# Editing a minibinder against an archaeal TRM5/TYW2-like protein

The target is a TRM5/TYW2-like N-terminal domain-containing protein from a Candidatus Poseidoniales archaeon, and the sequence used may be just one domain of it.

Target sequence: MRHLSVPRQETQQILSQLKAEFALPQGARVQPDPSDSKRTLIPVKEGAESELLSRYPVVHAEPLTPSPRTYRDHLSSFLSDREIASIEWPTRHEFVGDLILIKLDSKQREYGEIIGQAMLMQHARTRAVFEDRGRW

The site combines a helix running through G112 to M121, a strand from A128 to D132, and neighbouring strand residues including E94, V96, L99 and L101. The target chain ends in a loop at W136.

The starting binder has 69 residues: SDKLELLEKILQALRGLSKEEIEAAIEKILSEFEDDEDVRVRVRVFFSPDGNRFYIIIERSRRRDDDDQ

The binder's second strand pairs with the target's through backbone hydrogen bonds, while its first helix lies against target V96, L99 and F130. Each design is compared with the parent sequence, meaning the best one so far, and all edits are to the binder. Every structure and outcome here is a model's prediction, untested by experiment.

## Design 1: I26M, F46K, R53K

With I26M, F46K and R53K, the design ranks worse. In the parent sequence, R53 on the second strand hydrogen-bonds to the backbone of target L120, H123 and T126, and F46 on the first rests against target E113. I26, in the second helix, makes no lasting contact. The new complex cannot be modelled reliably, so the cause remains open.

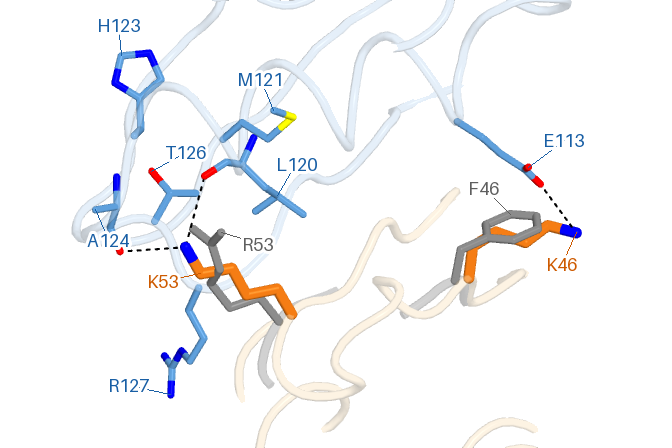
R53K and F46K near target E113, L120 and T126, with old side chains gray, new ones orange and target residues blue. Throughout, dashed lines are the polar contacts of just the one model drawn; the discussion ignores those that don't recur across predictions.

## Design 2: L7F, S48F, R64P

Together, L7F, S48F and R64P are predicted to be advantageous. In the first helix, L7 touches target F130, and the larger F7 also reaches L101. S48 only grazes the target helix, whereas F48 lies against its Q117, L120 and M121. Loop position 64 stays clear of the target.

Added nonpolar contact plausibly explains the gain, although neither ring is tested alone and binder R60 loses its salt bridge to target D132. All three edits enter the parent sequence.

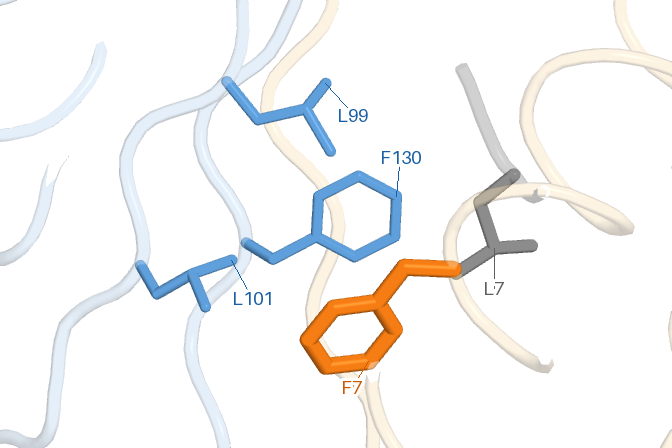
L7F beside target L99, L101 and F130.

## Design 3: R53K, F54Y, Y55F

Predicted affinity falls with R53K, F54Y and Y55F, all on the pairing strand. Binder Y55 lies between the target's helix and strand, hydrogen-bonding to E131 and the backbone of G112. Phenylalanine lacks the hydroxyl for those bonds. That loss may matter, but no dependable pose emerges to separate it from the neighbouring edits.

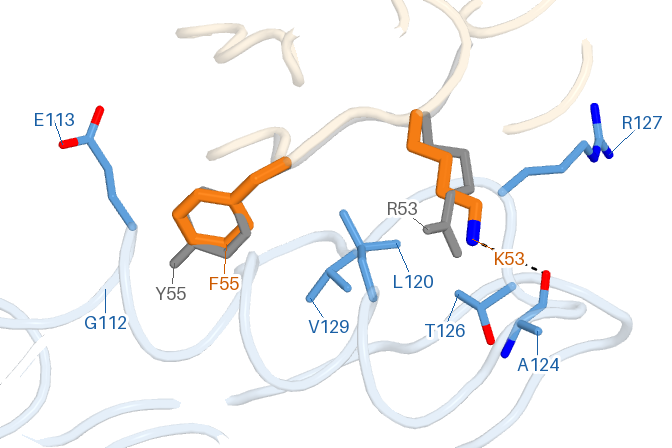
Y55F and R53K near target G112, E113, L120 and T126.

## Design 4: L6M, L14D, I56T, I57A

The combination L6M, L14D, I56T and I57A ranks far worse. In the parent sequence, L6 touches target W136, I56 meets F130, and I57 meets E131 and R133. The edits make the strand less hydrophobic and put a charge at helix position 14, which has no steady target contact. Either the interface or the binder's fold could suffer, and the pose is too uncertain to tell.

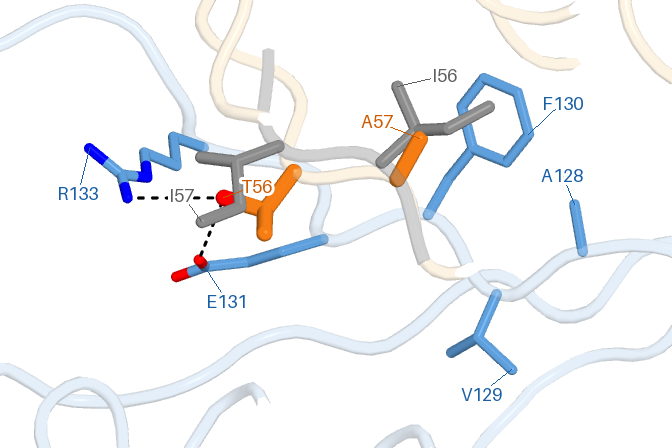
I56T and I57A along target V129, F130, E131 and R133.

## Design 5: Y55F, R60T

Pairing Y55F with R60T is expected to hurt badly. The tyrosine hydroxyl goes again, and short threonine replaces an arginine that rests on target W136. Without a reliable model of the complex, the cost cannot be divided between them.

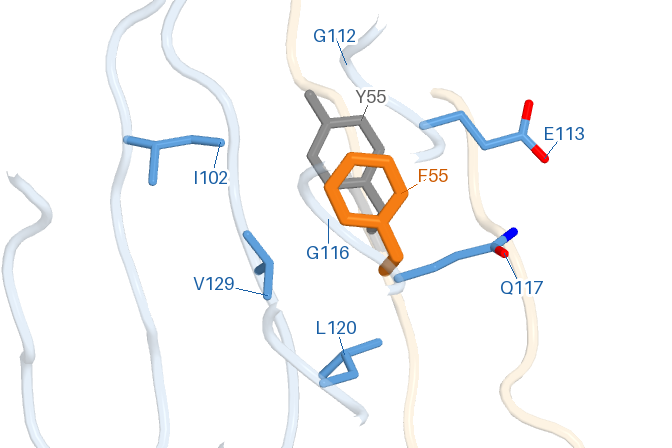
Y55F near target G112, E113, G116 and V129.

## Design 6: Y55F, I56V

The design carrying Y55F and I56V is predicted to bind worse, and its placement is uncertain. Valine trims a methyl group from the side chain facing target F130. Y55F recurs in several setbacks, which suggests that its hydroxyl is useful, though the edit is never isolated.

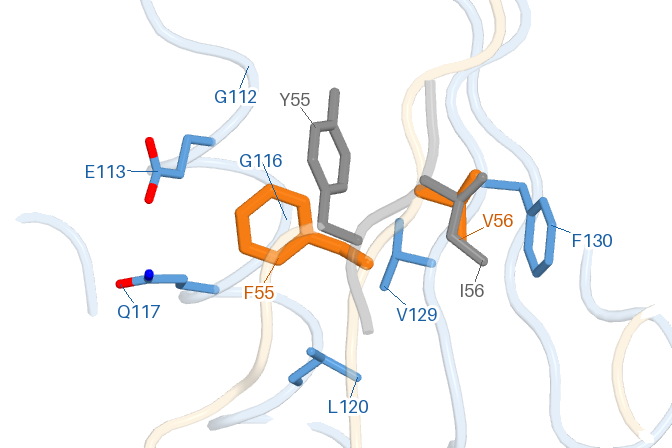
Y55F and I56V near target G112, V129 and F130.

## Design 7: K3R, G51L

Predicted affinity rises sharply with K3R and G51L. Binder K3 forms a salt bridge with target D132 and touches W136, while R3 pairs with E94 instead. Binder R60 regains its bridge to D132. In the loop between the binder's strands, G51 has no steady contact, but L51 settles against target L120 and M121.

Covering that hydrophobic patch and giving each acid its own arginine could both contribute. Both edits are carried forward.

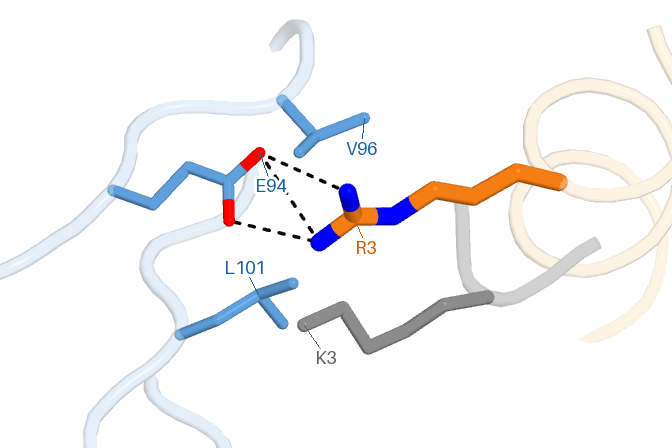
K3R near target E94, V96 and L101, with the old binder laid onto the new pose.

## Design 8: L11F, V39P, F48L, S61T

Introducing L11F, V39P, F48L and S61T makes the design rank much worse. Helix position 11 trades target R127 for F130, and L48 keeps Q117 but loses L120. P39 gives up the contact with target W136, which T61 now touches. Proline also lacks a backbone NH and may disrupt the binder's first strand.

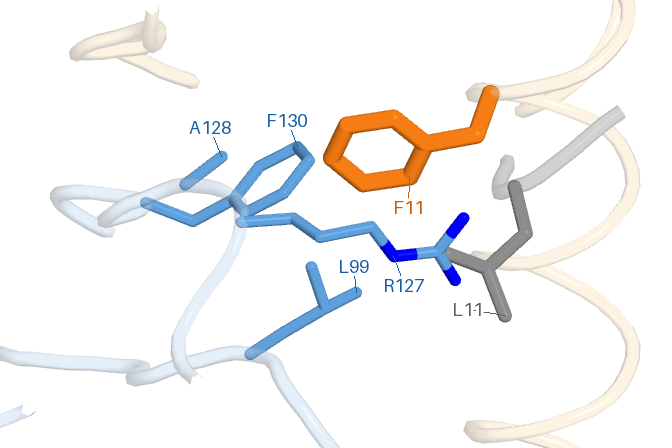
L11F beside target L99, R127 and F130.

## Design 9: I10Y, F54I, R60T, R62L

A large drop in predicted affinity follows I10Y, F54I, R60T and R62L. Y10 still touches target F130, I54 keeps its backbone pairing and adds A128, and L62 gains R135. However, T60 cannot form the salt bridge to target D132, and binder R3 loses its bridge to E94. The lost charge pairs may outweigh the added packing.

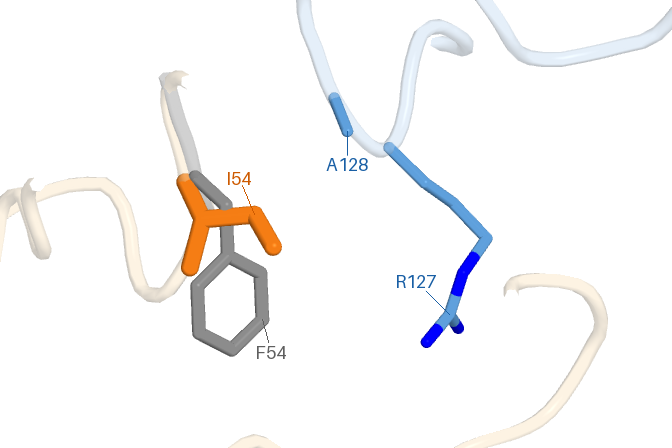
F54I beside target R127 and A128.

## Design 10: V39Y, F54I, Y55R

V39Y, F54I and Y55R are predicted to be severely damaging as a set. Arginine could in principle pair with target E131, but it replaces a ring that fits against G112, E113, G116 and V129. Y39 also adds bulk where valine touches target W136. No trustworthy pose shows which change matters.

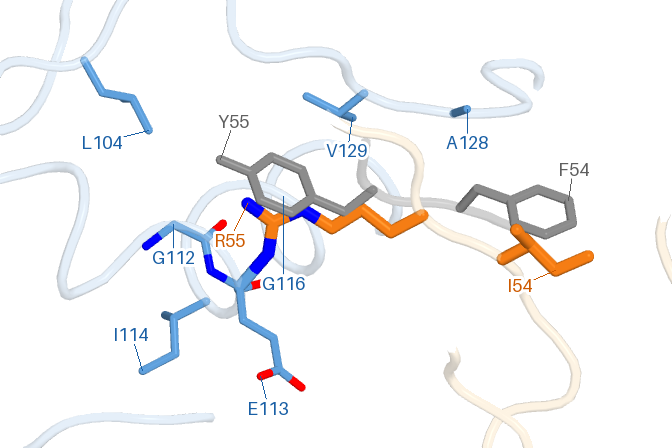
Y55R and F54I near target G112, G116, A128 and V129.

## Design 11: I26L, F48N, F54L, R60H

With I26L, F48N, F54L and R60H, the binder is predicted to bind far worse. Small, polar asparagine replaces the ring on target Q117 and L120, and mostly neutral histidine replaces the partner of D132. Both are plausible liabilities, but the complex is too uncertain to show new contacts.

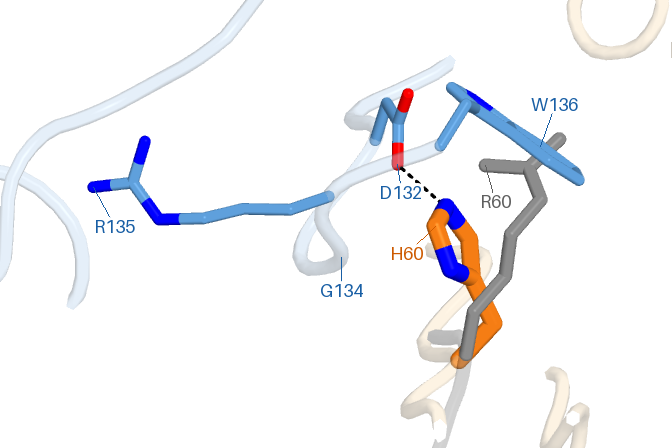
R60H near target D132, G134, R135 and W136.

## Design 12: R53K, F54Y, I58L

The conservative edits R53K, F54Y and I58L rank worse. K53 retains arginine's hydrogen bonds to the backbone of target L120, H123, A124 and T126. Y54 adds a backbone bond to target R127, and L58 preserves both strand pairing and contact with F130. These contacts do not explain the decline.

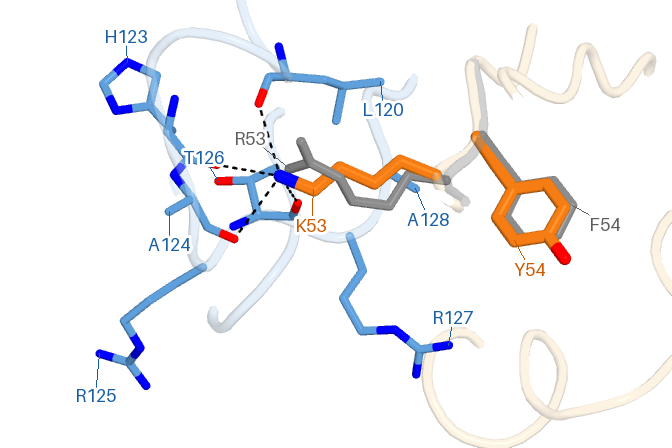
R53K and F54Y near target L120, H123, T126 and R127.

## Design 13: F7K, L11I, I26A, R60N

Combining F7K, L11I, I26A and R60N lowers predicted affinity steeply. Binder F7 covers target V96, L99 and L101, a nonpolar surface ill suited to lysine, and K7 makes no steady contact. I11 loses target L99 and R127, A26 no longer grazes F130, and N60 loses the bridge to D132. With the R3 salt bridge also gone, the first helix appears to have lost much of its hold.

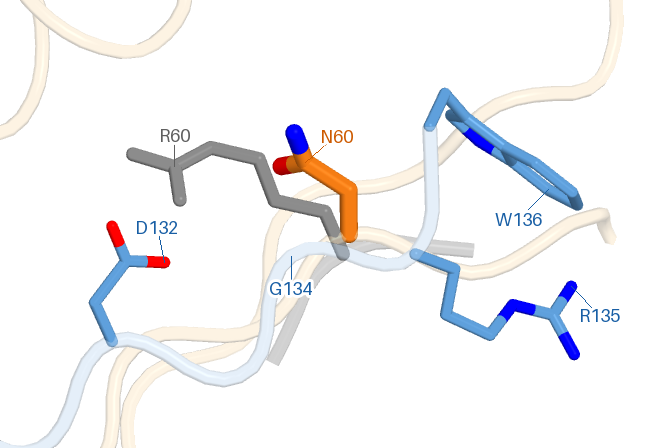
R60N near target D132, G134, R135 and W136.

## Design 14: R3S, L11Y, L51F, Y55F

R3S, L11Y, L51F and Y55F are expected to hurt greatly. The edits remove the charge facing target E94 and the hydroxyl facing E131, and put bulkier rings where leucines meet target L99 and M121. The binder cannot be placed with confidence, so crowding is only a possibility.

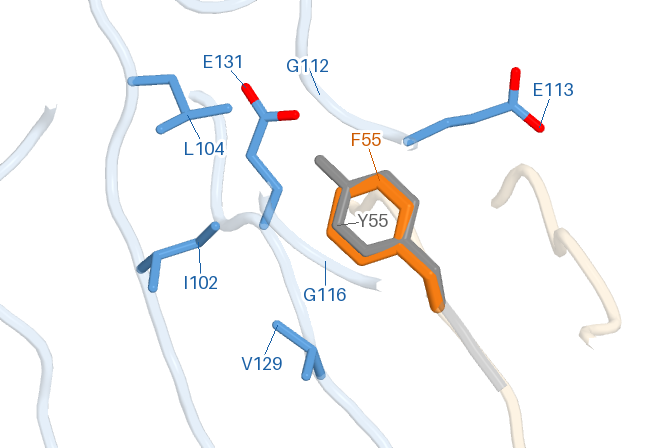
Y55F near target G112, V129 and E131.

## Design 15: R53H, Y55E

The pair R53H and Y55E ranks far below the parent sequence. Histidine probably cannot reach the target backbone around H123 as arginine or lysine can, and glutamate puts a negative charge near target E113 and E131. Both explanations rest on chemistry, since no reliable pose results.

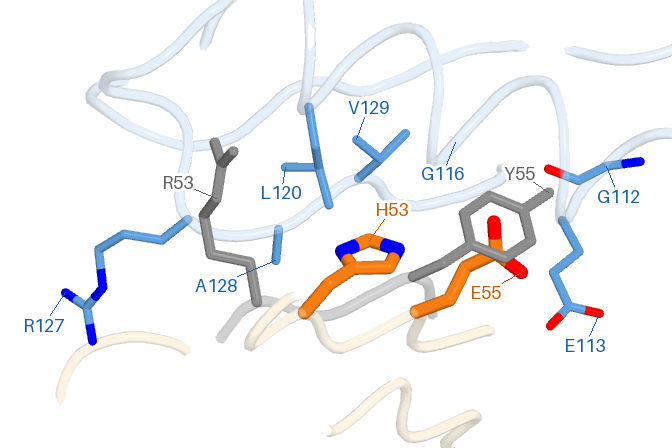
Y55E and R53H near target E113, L120, R127 and V129.

## Design 16: I26F, F46L, I56W

Predicted affinity falls a long way with I26F, F46L and I56W. L46 still meets target E113, and W56 keeps its backbone pairing and contact with F130, but F26 makes no steady contact. Binder L11 loses target L99, and Y55 loses E113. The larger rings may disturb nearby packing, although the contacts change little for so large a drop.

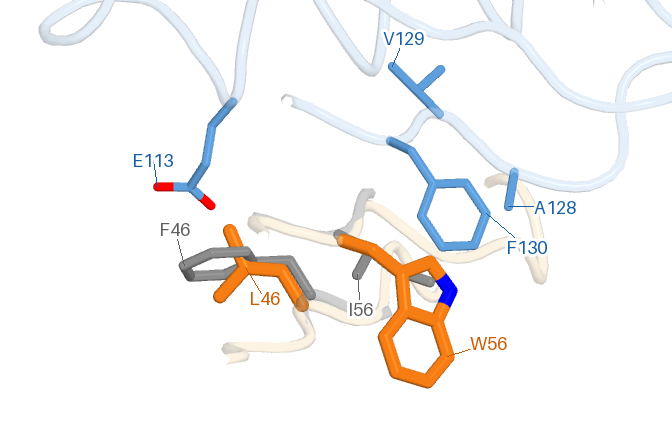
I56W and F46L near target E113, V129 and F130.

## Design 17: E34V, Y55K, I56A, I58V

The design with E34V, Y55K, I56A and I58V is predicted to bind worse. K55 forms a salt bridge with target E131 but loses tyrosine's packing on E113 and G116. The smaller A56 and V58 still pair with the target strand and touch F130, while loop position 34 stays out of contact. The new charge pair apparently fails to offset the reduced bulk.

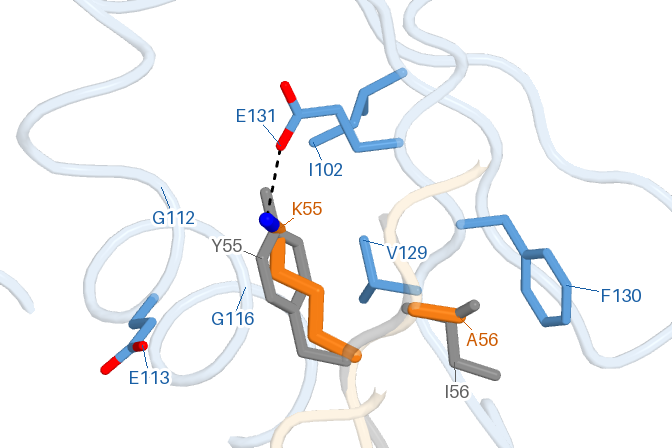
Y55K and I56A near target G112, F130 and E131.

## Design 18: R3F, L51I, Y55H

R3F, L51I and Y55H rank far worse together. F3 loses the salt bridge to target E94 and finds no replacement, and I51 keeps L120 but loses M121. H55 hydrogen-bonds to target G112 and E131, yet no longer lies against E113 or G116. Hydrogen bonding at position 55 does not seem enough to rescue these losses.

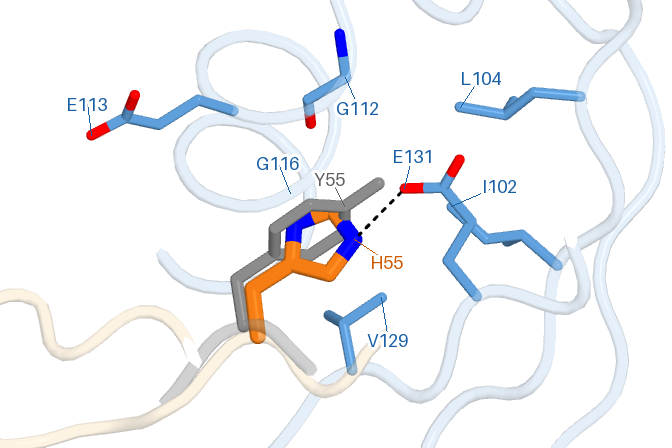
Y55H near target G112, V129 and E131.

## Design 19: I10L, F54Y, I56V, I57V

I10L, F54Y, I56V and I57V are expected to help. L10 and V56 keep their contacts with target F130, and V57 stays against R133. Y54 adds a backbone hydrogen bond to target R127, and binder L14 now reaches A128.

The strand may simply sit better, but no single edit can take the credit. F54Y and I56V also appear in designs that rank worse, so an edit can be hidden by its companions. All four are kept.

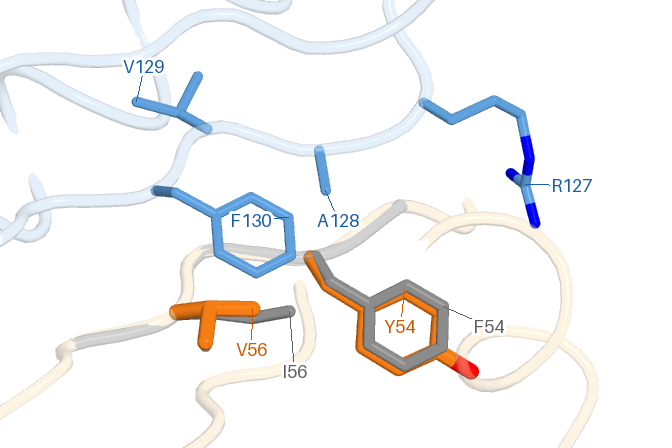
I56V and F54Y along target R127, A128, V129 and F130.

## What the predictions favor

Design 19 is the best overall and ranks far better than the start. It carries K3R, L7F, I10L, S48F, G51L, F54Y, I56V, I57V and R64P.

Final sequence: SDRLELFEKLLQALRGLSKEEIEAAIEKILSEFEDDEDVRVRVRVFFFPDLNRYYVVIERSRRPDDDDQ

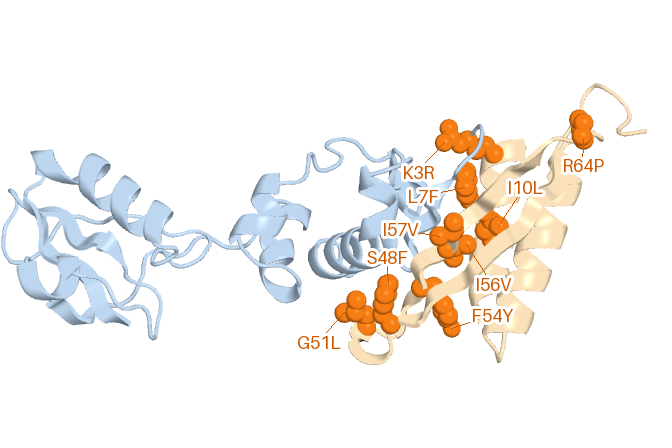
The final complex, with the target pale blue, the binder pale orange and side chains that differ from the start as orange spheres.

The predictions favor a binder strand, positions 54 to 58, paired with the target backbone from R127 to R133. Binder R53 reaches the backbone at the end of the target helix, and Y55 offers both a ring against G112 and G116 and a hydroxyl for E131. Every design that replaces either residue ranks lower, though always alongside other edits.

Around that strand, the target appears to want nonpolar cover: binder F7 on V96, L99 and L101, aliphatic side chains at 10, 56 and 58 on F130, and F48 and L51 on the helix around L120. Arginines at binder positions 3 and 60 suit target E94 and D132.

The changes to avoid, judging from these grouped edits, are removing those arginines, placing polar residues at 7 or 48, putting an acid at 55, and forcing a very large ring into position 56.